Q: A loop tyrosine on the target, a phage protein, meets both chains of an antibody Fv. What surrounds it in this pair?

Target: MKVQYKVVRPFIDKHTRKRYKVGDIYECSLERFKSLFFKDNAYNEQYIVLDVLNNAKKAELLEVAKEHSIDVSEDNTKAEILKALEG

Starting Fv: VH: QVQLQESGPGLVKPSQTLSLTCSFSGFSLTNEGYSVGWIRQPSGKGLEWLAYIYDDDRKWYNPSLKSRLTISKDTSKNQVSLKITSVTAADTAVYFCARDGLIEIDYWGQGTLVTVSS VL: DIQMTQSTSSLSASVGDRVTITCRASQRIDGFVAWYQQKPGKAVKLLIYYTSYLHSGVPSRFSGSGSGTDYTLTISSLQQEDFATYFCQQDSTDPVTFGQGTKLEIK

The two are predicted to dock like this:
Amino acid sequence: MKVQYKVVRPFIDKHTRKRYKVGDIYECSLERFKSLFFKDNAYNEQYIVLDVLNNAKKAELLEVAKEHSIDVSEDNTKAEILKALEG
Amino acid sequence: QVQLQESGPGLVKPSQTLSLTCSFSGFSLTNEGYSVGWIRQPSGKGLEWLAYIYDDDRKWYNPSLKSRLTISKDTSKNQVSLKITSVTAADTAVYFCARDGLIEIDYWGQGTLVTVSS
Amino acid sequence: DIQMTQSTSSLSASVGDRVTITCRASQRIDGFVAWYQQKPGKAVKLLIYYTSYLHSGVPSRFSGSGSGTDYTLTISSLQQEDFATYFCQQDSTDPVTFGQGTKLEIK
């Protein structure tokens, strides 16, 4: 399943000087993802979420969550997993 | 918590080199996309950025001052340094160290006054 | 370079007043405008980024708005601790440039 990151809070990527607005697609490493998704940054804010399709199967969502170190399991509903992918 | 503090000479004579050091804590200038830089404010005037150094050692200089500026970092000491050569009275200002994060400048030092006078 | 102009250098107001500080760009910009608060002897504080986004820990009486060339900072009910100098900054176009500041004084 193809996964993209969606910007939910505007920022400037200082490495590229590229400016991102809410709704833009962002690409980054998993390490950068952790900083921008889990609020592990100097602003204590979330800047990106995973942009997954609502029609994705639960098994696909669990695989994406595991790849991104998001704490969900088979015991969670699809709706709970989708919410967790938003932070 | 993030903190930055400037140290500098206070008084510098014209034509000399002004050297400034920023010591910071609460973050490291390694592989996270931050930069640390220098902004100055002459008395009664607006702010003017001078230079930034990034975590990957790229440097950015204000083009109008570039020939006189050198920025460097020491990541093991959490320090960023700025040198300004051939100073004149126009270089008299309060000098701020600041971190430029994912958005705008988010943390500033308290500033250090440097006076250029003979 | 983009000039940011704060046409008012000093503004007198009383506690409880609604205060608006303006900043004008010399040409249209894409809204990466920040507002800073500066008090003597204290570190400069970021208030607002990207025109209207409140920085973490900043009181909700601060707000920002604007587009194109015209940007504003508003304090809805002025408090004693809000007497300070306020700067706008643009980072929509390199190089980063600042306004000259507006000093907010007790009336």
């Amino acid at each position: 399943m193809k996964v993209q990151y969606k910007v939910v809070r505007p920022f400037i990527d200082k490495h590229t000087r590229k400016r991102y607005k809410v709704g833009d697609i962002y690409e980054c490493s998993l390490e950068r993802f952790k900083s921008l998704f889990f609020k592990d940054n100097a602003y204590n804010e979330q800047y990106i979420v995973l942009d997954v399709l609502n029609n994705a199967k639960k098994a696909e969502l669990l695989e994406v969550a595991k790849e991104h170190s998001i704490d969900v399991s088979e015991d969670n509903t699809k709706a709970e997993i989708l919410k967790a992918l938003e932070g | 918590q993030v903190q930055l503090q400037e140290s500098g000479p206070g008084l510098v004579k014209p034509s000399q080199t002004l050297s400034l050091t920023c010591s910071f804590s609460g973050f490291s200038l390694t592989n996270e996309g931050y930069s640390v830089g220098w902004i100055r404010q002459p008395s009664g005037k607006g702010l003017e950025w001078l230079a930034y150094i990034y975590d990957d050692d790229r440097k950015w200089y204000n083009p109008s001052l570039k020939s006189r500026l050198t920025i460097s970092k020491d990541t093991s000491k959490n320090q960023v340094s700025l040198k300004i050569t051939s100073v004149t009275a126009a270089d008299t200002a309060v000098y701020f160290c600041a971190r430029d994060g994912l958005i705008e400048i988010d943390y500033w030092g308290q500033g250090t006054l440097v006076t250029v006078s003979s | 370079d983009i000039q940011m102009t704060q046409s008012t250098s000093s503004l007198s107001a009383s506690v409880g007043d609604r205060v608006t500080i303006t900043c004008r760009a010399s040409q249209r910009i894409d809204g990466f405008v920040a507002w800073y608060q500066q008090k003597p002897g204290k570190a400069v504080k970021l208030l607002i980024y990207y025109t209207s986004y409140l920085h973490s820990g900043v009181p909700s009486r601060f707000s920002g708005s604007g587009s194109g060339t015209d940007y504003t900072l508003t304090i809805s009910s002025l408090q004693q601790e809000d007497f300070a100098t306020y700067f706008c900054q643009q980072d929509s176009t390199d190089p980063v440039t600042f306004g000259q500041g507006t000093k907010l004084e007790i009336k």

A: That is Y43, which joins F11, I12 and Y47 in a hydrophobic patch under CDR-H3. The site also has basic residues, including K14, R17 and R19. Target residues carry no prefix, while H: and L: mark the binder's heavy and light chains, each numbered sequentially. Every structure and binding effect here is a computational prediction rather than a measurement.

Q: Call the best design so far the template. How does H:G101F rate as a change to its binding?

A: Most likely neutral, by prediction. The CDR-H3 glycine only grazes I12, K14 and Y43. Phenylalanine rests against Y43, while H:L102 gains contact with F11 but loses its backbone hydrogen bond to Y43, plausibly an even trade.

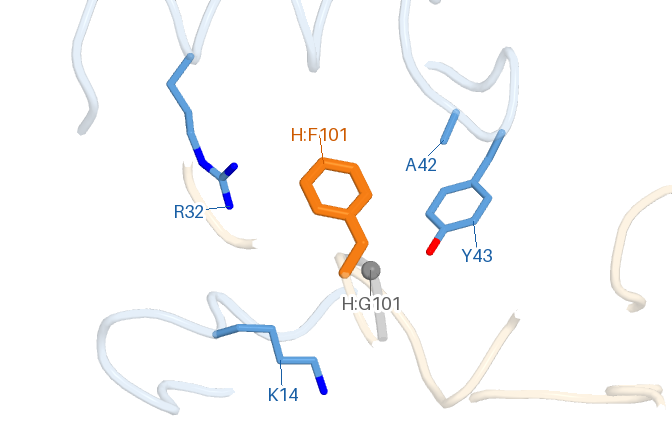
H:G101F, with the old side chain gray, the new one orange, and target residues K14, R32, A42 and Y43 blue. Throughout, dashed lines are the polar contacts of just the one model drawn; only those that persist from model to model count as bonds in the text.

Q: Would the H:E32W candidate bind more weakly than the template, or more strongly?

A: Probably neither; the predictions are roughly equal. The CDR-H1 glutamate hardly reaches R32. Tryptophan lies against H15 and R32, and its backbone hydrogen-bonds to R32, without evident reward.

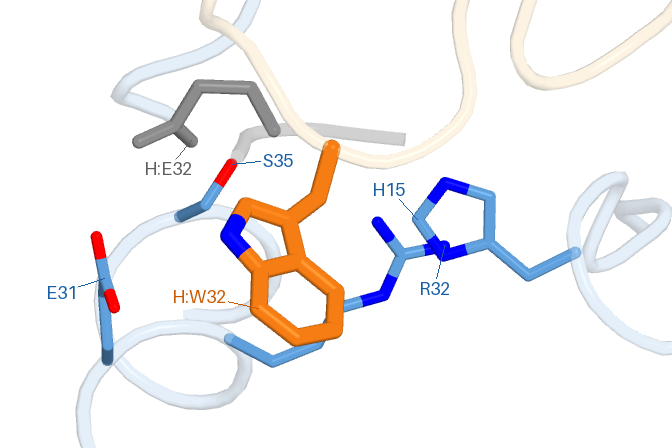
H:E32W beside target residues H15, E31, R32 and S35.

Q: Is binding enhanced by H:L102V?

A: No, predicted binding is diminished. This CDR-H3 leucine nestles against L36, Y43 and Y47 and pairs its backbone with that of I12. Shorter, branched valine may not reach as far, but its placement is too uncertain to tell.

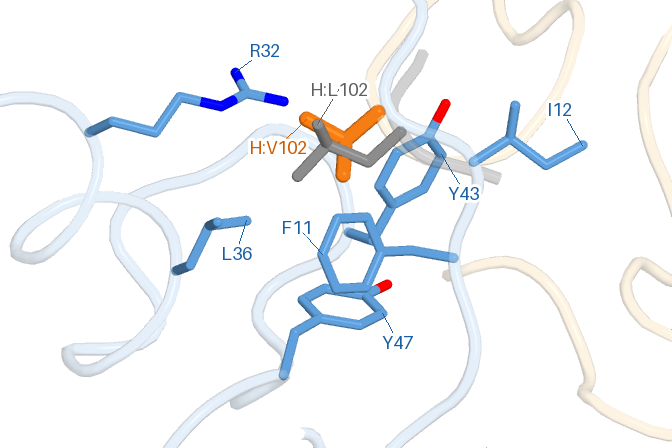
H:L102V among target residues F11, I12, L36, Y43 and Y47.

Q: Any binding benefit from H:I103L?

A: None; it's a predicted liability. The isoleucine, also in CDR-H3, fits against the rings of F11, Y43 and Y47. The candidate has no reliable structure, but leucine is similarly hydrophobic, which suggests that shape matters.

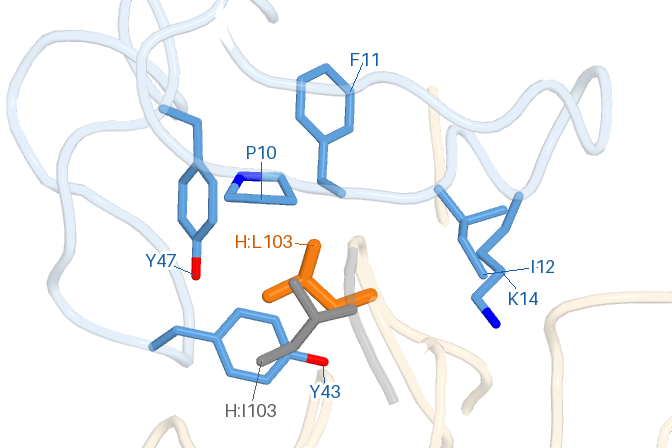
H:I103L near target residues F11, Y43 and Y47.

Q: Would one anticipate H:D100G+H:I103P binding less well than the template?

A: Yes, weaker binding is predicted. The pair removes a CDR-H3 salt bridge to K14 along with the isoleucine, and glycine and proline could both alter the loop's shape. The new arrangement is uncertain, and neither mutation can be blamed alone.

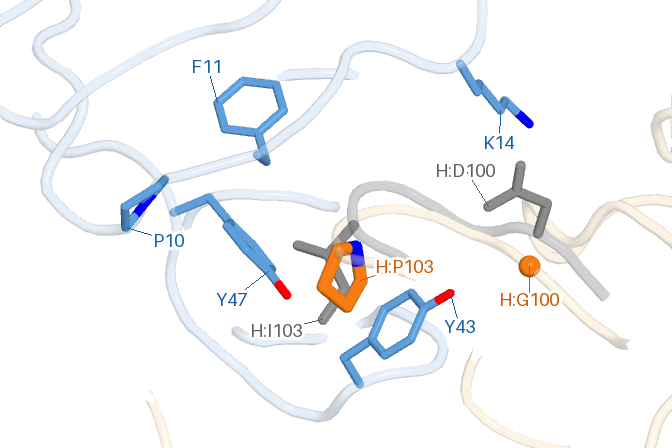
H:D100G+H:I103P with target residues F11, K14, Y43 and Y47.

Q: Would you expect L:F32N to destabilise the complex?

A: Yes, destabilisation is expected. The CDR-L1 phenylalanine covers F11, I12 and R19. Small, polar asparagine presumably cannot replace that ring, though no dependable model shows where it sits.

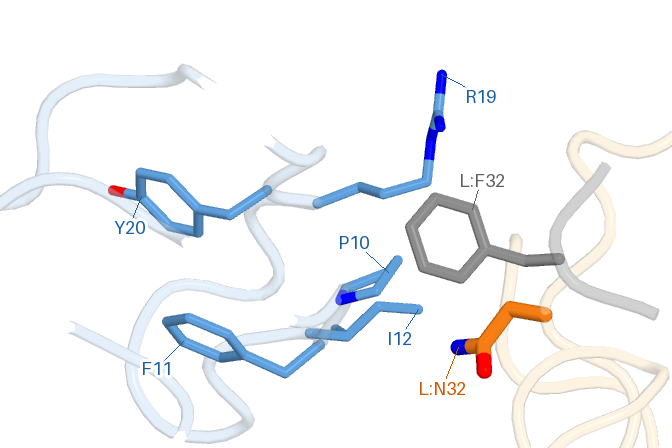
L:F32N beside target residues F11, I12 and R19.

Q: How does H:I103F rate?

A: Harmful to predicted binding, most likely. An aromatic ring might seem suited to F11, Y43 and Y47, yet this candidate cannot be placed with confidence. As with leucine, the inference is that hydrophobicity cannot substitute for isoleucine's shape.

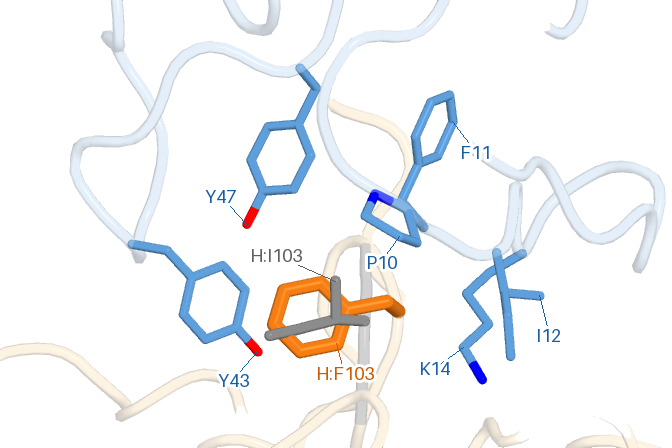
H:I103F among target residues F11, Y43 and Y47.

Q: Would H:G33D+H:R58K bind more weakly or more strongly?

A: Far more strongly, by prediction, and it becomes the template. In CDR-H1, glycine's backbone hydrogen bond to H15 gives way to an aspartate that forms a salt bridge with R32 and bonds to the A42 backbone. H:E32 also pairs with R32. In CDR-H2, lysine keeps arginine's bond to the H15 backbone but not its packing. Acids around R32 plausibly outweigh contacts lost at L36 and Y43, although neither mutation is tested alone.

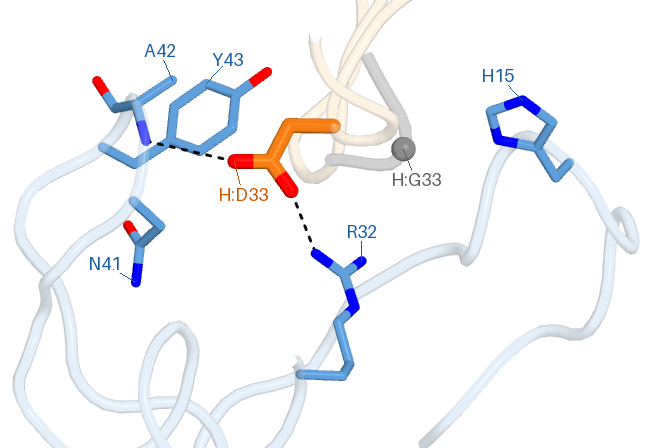
H:G33D with target residues H15, R32, N41, A42 and Y43.

Q: Does H:Y34F enhance binding?

A: No, predicted binding is essentially unaltered. Either CDR-H1 ring leans on A42, and phenylalanine also reaches Y43. The hydroxyl appears dispensable in this template.

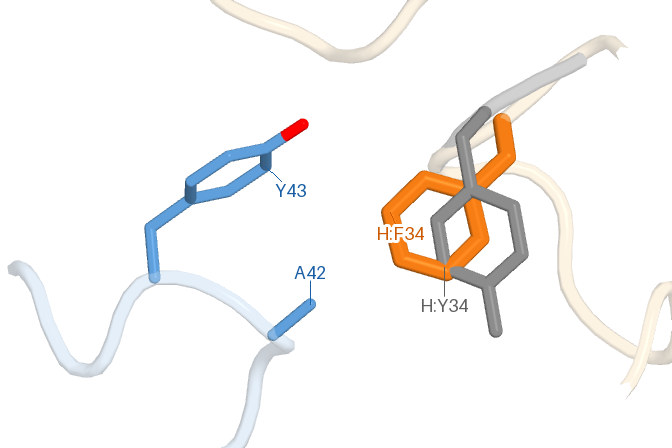
H:Y34F beside target residues A42 and Y43.

Q: Is there any benefit from H:G101E?

A: None; it is modelled as a liability. Glycine's backbone bonds to K14 in this template, whereas glutamate engages N41, A42 and Y43. Next door, H:L102 loses its F11 contact and its hydrogen bond to Y43. Since phenylalanine is tolerated in the starting design, bulk alone seems an unlikely cause; disturbing neighbouring contacts may be the cost.

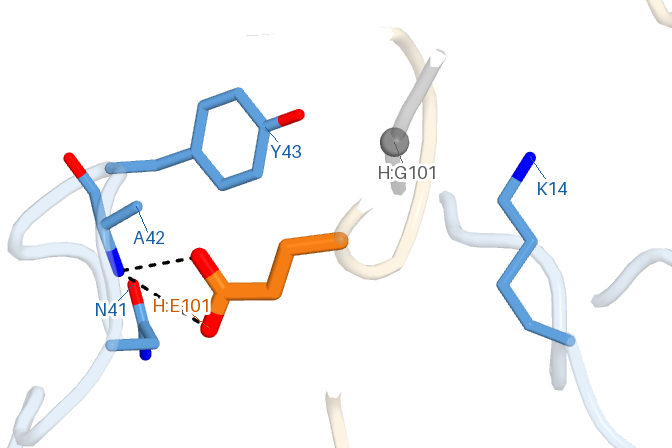
H:G101E near target residues K14, N41, A42 and Y43.

Q: Would one anticipate poorer binding from H:Y54N?

A: No, much better binding is expected, and the mutation is carried forward. The CDR-H2 tyrosine presses against K14 and H15 and hydrogen-bonds to the K14 backbone. Asparagine keeps just the bond, while H:E32 gains contacts with H15 and R32, and CDR-H3 gives up some with Y43 and Y47. A smaller residue may let CDR-H1 settle, but the contacts don't fully explain so large a gain.

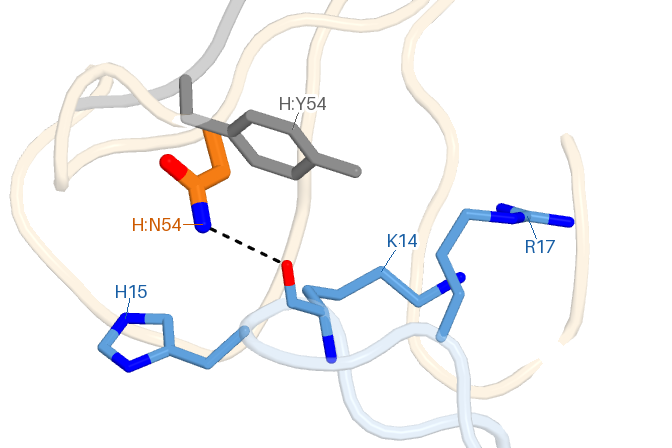
H:Y54N with target residues K14, H15 and R17.

Q: Would you expect H:D33R to destabilise the complex?

A: Yes, severe destabilisation is predicted. Aspartate's salt bridge to R32 and its contacts with N41 and A42 disappear, leaving arginine against S35. A positive charge probably suits the neighbourhood of R32 poorly.

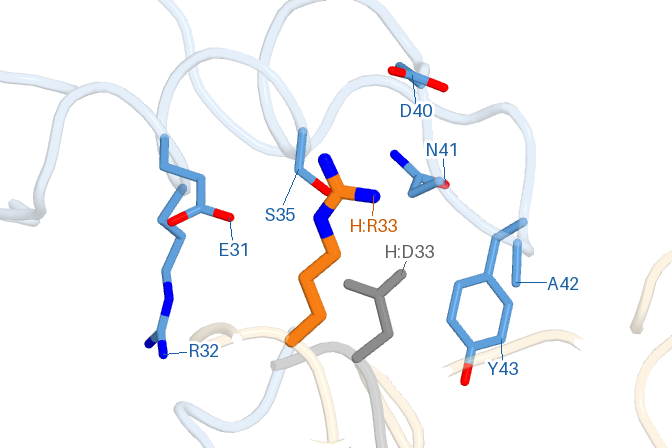
H:D33R among target residues R32, S35, N41 and A42.

Q: How would you rate H:E104G?

A: Beneficial, according to the prediction, so it joins the template. Both residues merely brush I12 from CDR-H3, so direct contacts offer no explanation. Elsewhere, H:Y34 now packs against Y43, H:D100 against K14 and L:D94 against R17. Removing the side chain may let the loops seat better.

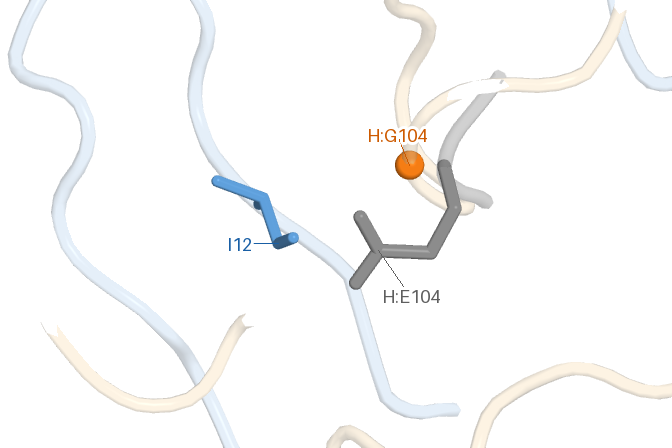
H:E104G beside target residue I12.

Q: Would H:K58L+L:S92W bind more weakly than the template, or more strongly?

A: Probably neither; computed binding is about equal, and the template stays. Leucine swaps lysine's hydrogen bond to the H15 backbone for packing against H15. In CDR-L3, serine scarcely meets R19, while tryptophan lies along it and bonds to it through the backbone. However, H:W60 loses T16 and L:D91 loses its salt bridge to R17, so gains and losses may cancel.

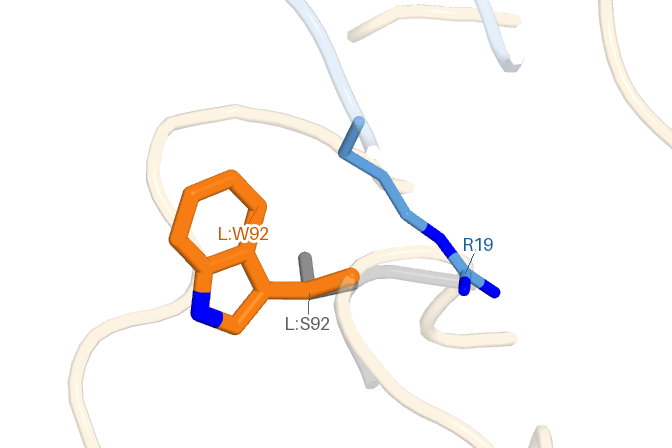
L:S92W beside target residue R19.

Q: Is binding enhanced by H:D100K?

A: No, it is predicted to be greatly diminished. The CDR-H3 aspartate forms salt bridges with K14 and R17. Lysine forfeits them and brings a positive charge close to R19, so repulsion probably compounds the lost attraction.

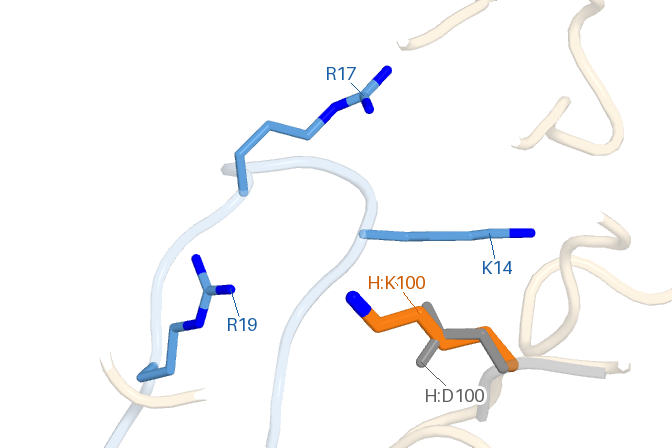
H:D100K with target residues K14, R17 and R19.

Q: Which candidate ranks best overall?

A: The one carrying H:G33D+H:Y54N+H:R58K+H:E104G. It is predicted to bind far better than the starting Fv, with a confidently modelled interface.

Its sequence: VH: QVQLQESGPGLVKPSQTLSLTCSFSGFSLTNEDYSVGWIRQPSGKGLEWLAYINDDDKKWYNPSLKSRLTISKDTSKNQVSLKITSVTAADTAVYFCARDGLIGIDYWGQGTLVTVSS VL: DIQMTQSTSSLSASVGDRVTITCRASQRIDGFVAWYQQKPGKAVKLLIYYTSYLHSGVPSRFSGSGSGTDYTLTISSLQQEDFATYFCQQDSTDPVTFGQGTKLEIK

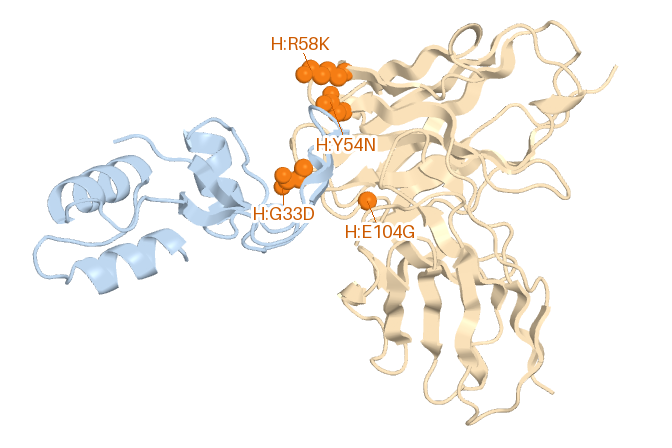
The whole final complex, with the target pale blue, the binder pale orange and side chains that differ from the start as orange spheres.

Q: What does this target want from a binder?

A: The predictions favor acids facing its basic residues: H:D33 and H:E32 at R32, and H:D100 at K14 and R17. L:D91 and L:D94 likewise pair with R17 and R19, though neither is varied. For the hydrophobic patch, the predictions favor leucine at H:102, isoleucine at H:103 and phenylalanine at L:32. They also prefer a small hydrogen-bonding asparagine at H:54 and glycine at H:104.

They disfavor positive charge at H:33 or H:100 most strongly, followed by reshaped side chains at H:102 or H:103, asparagine at L:32 and glutamate at H:101. Candidates with added aromatic bulk at H:32, H:101 or L:92 make new contacts but show no predicted gain, so matching charge and shape appears to matter more than covering extra surface.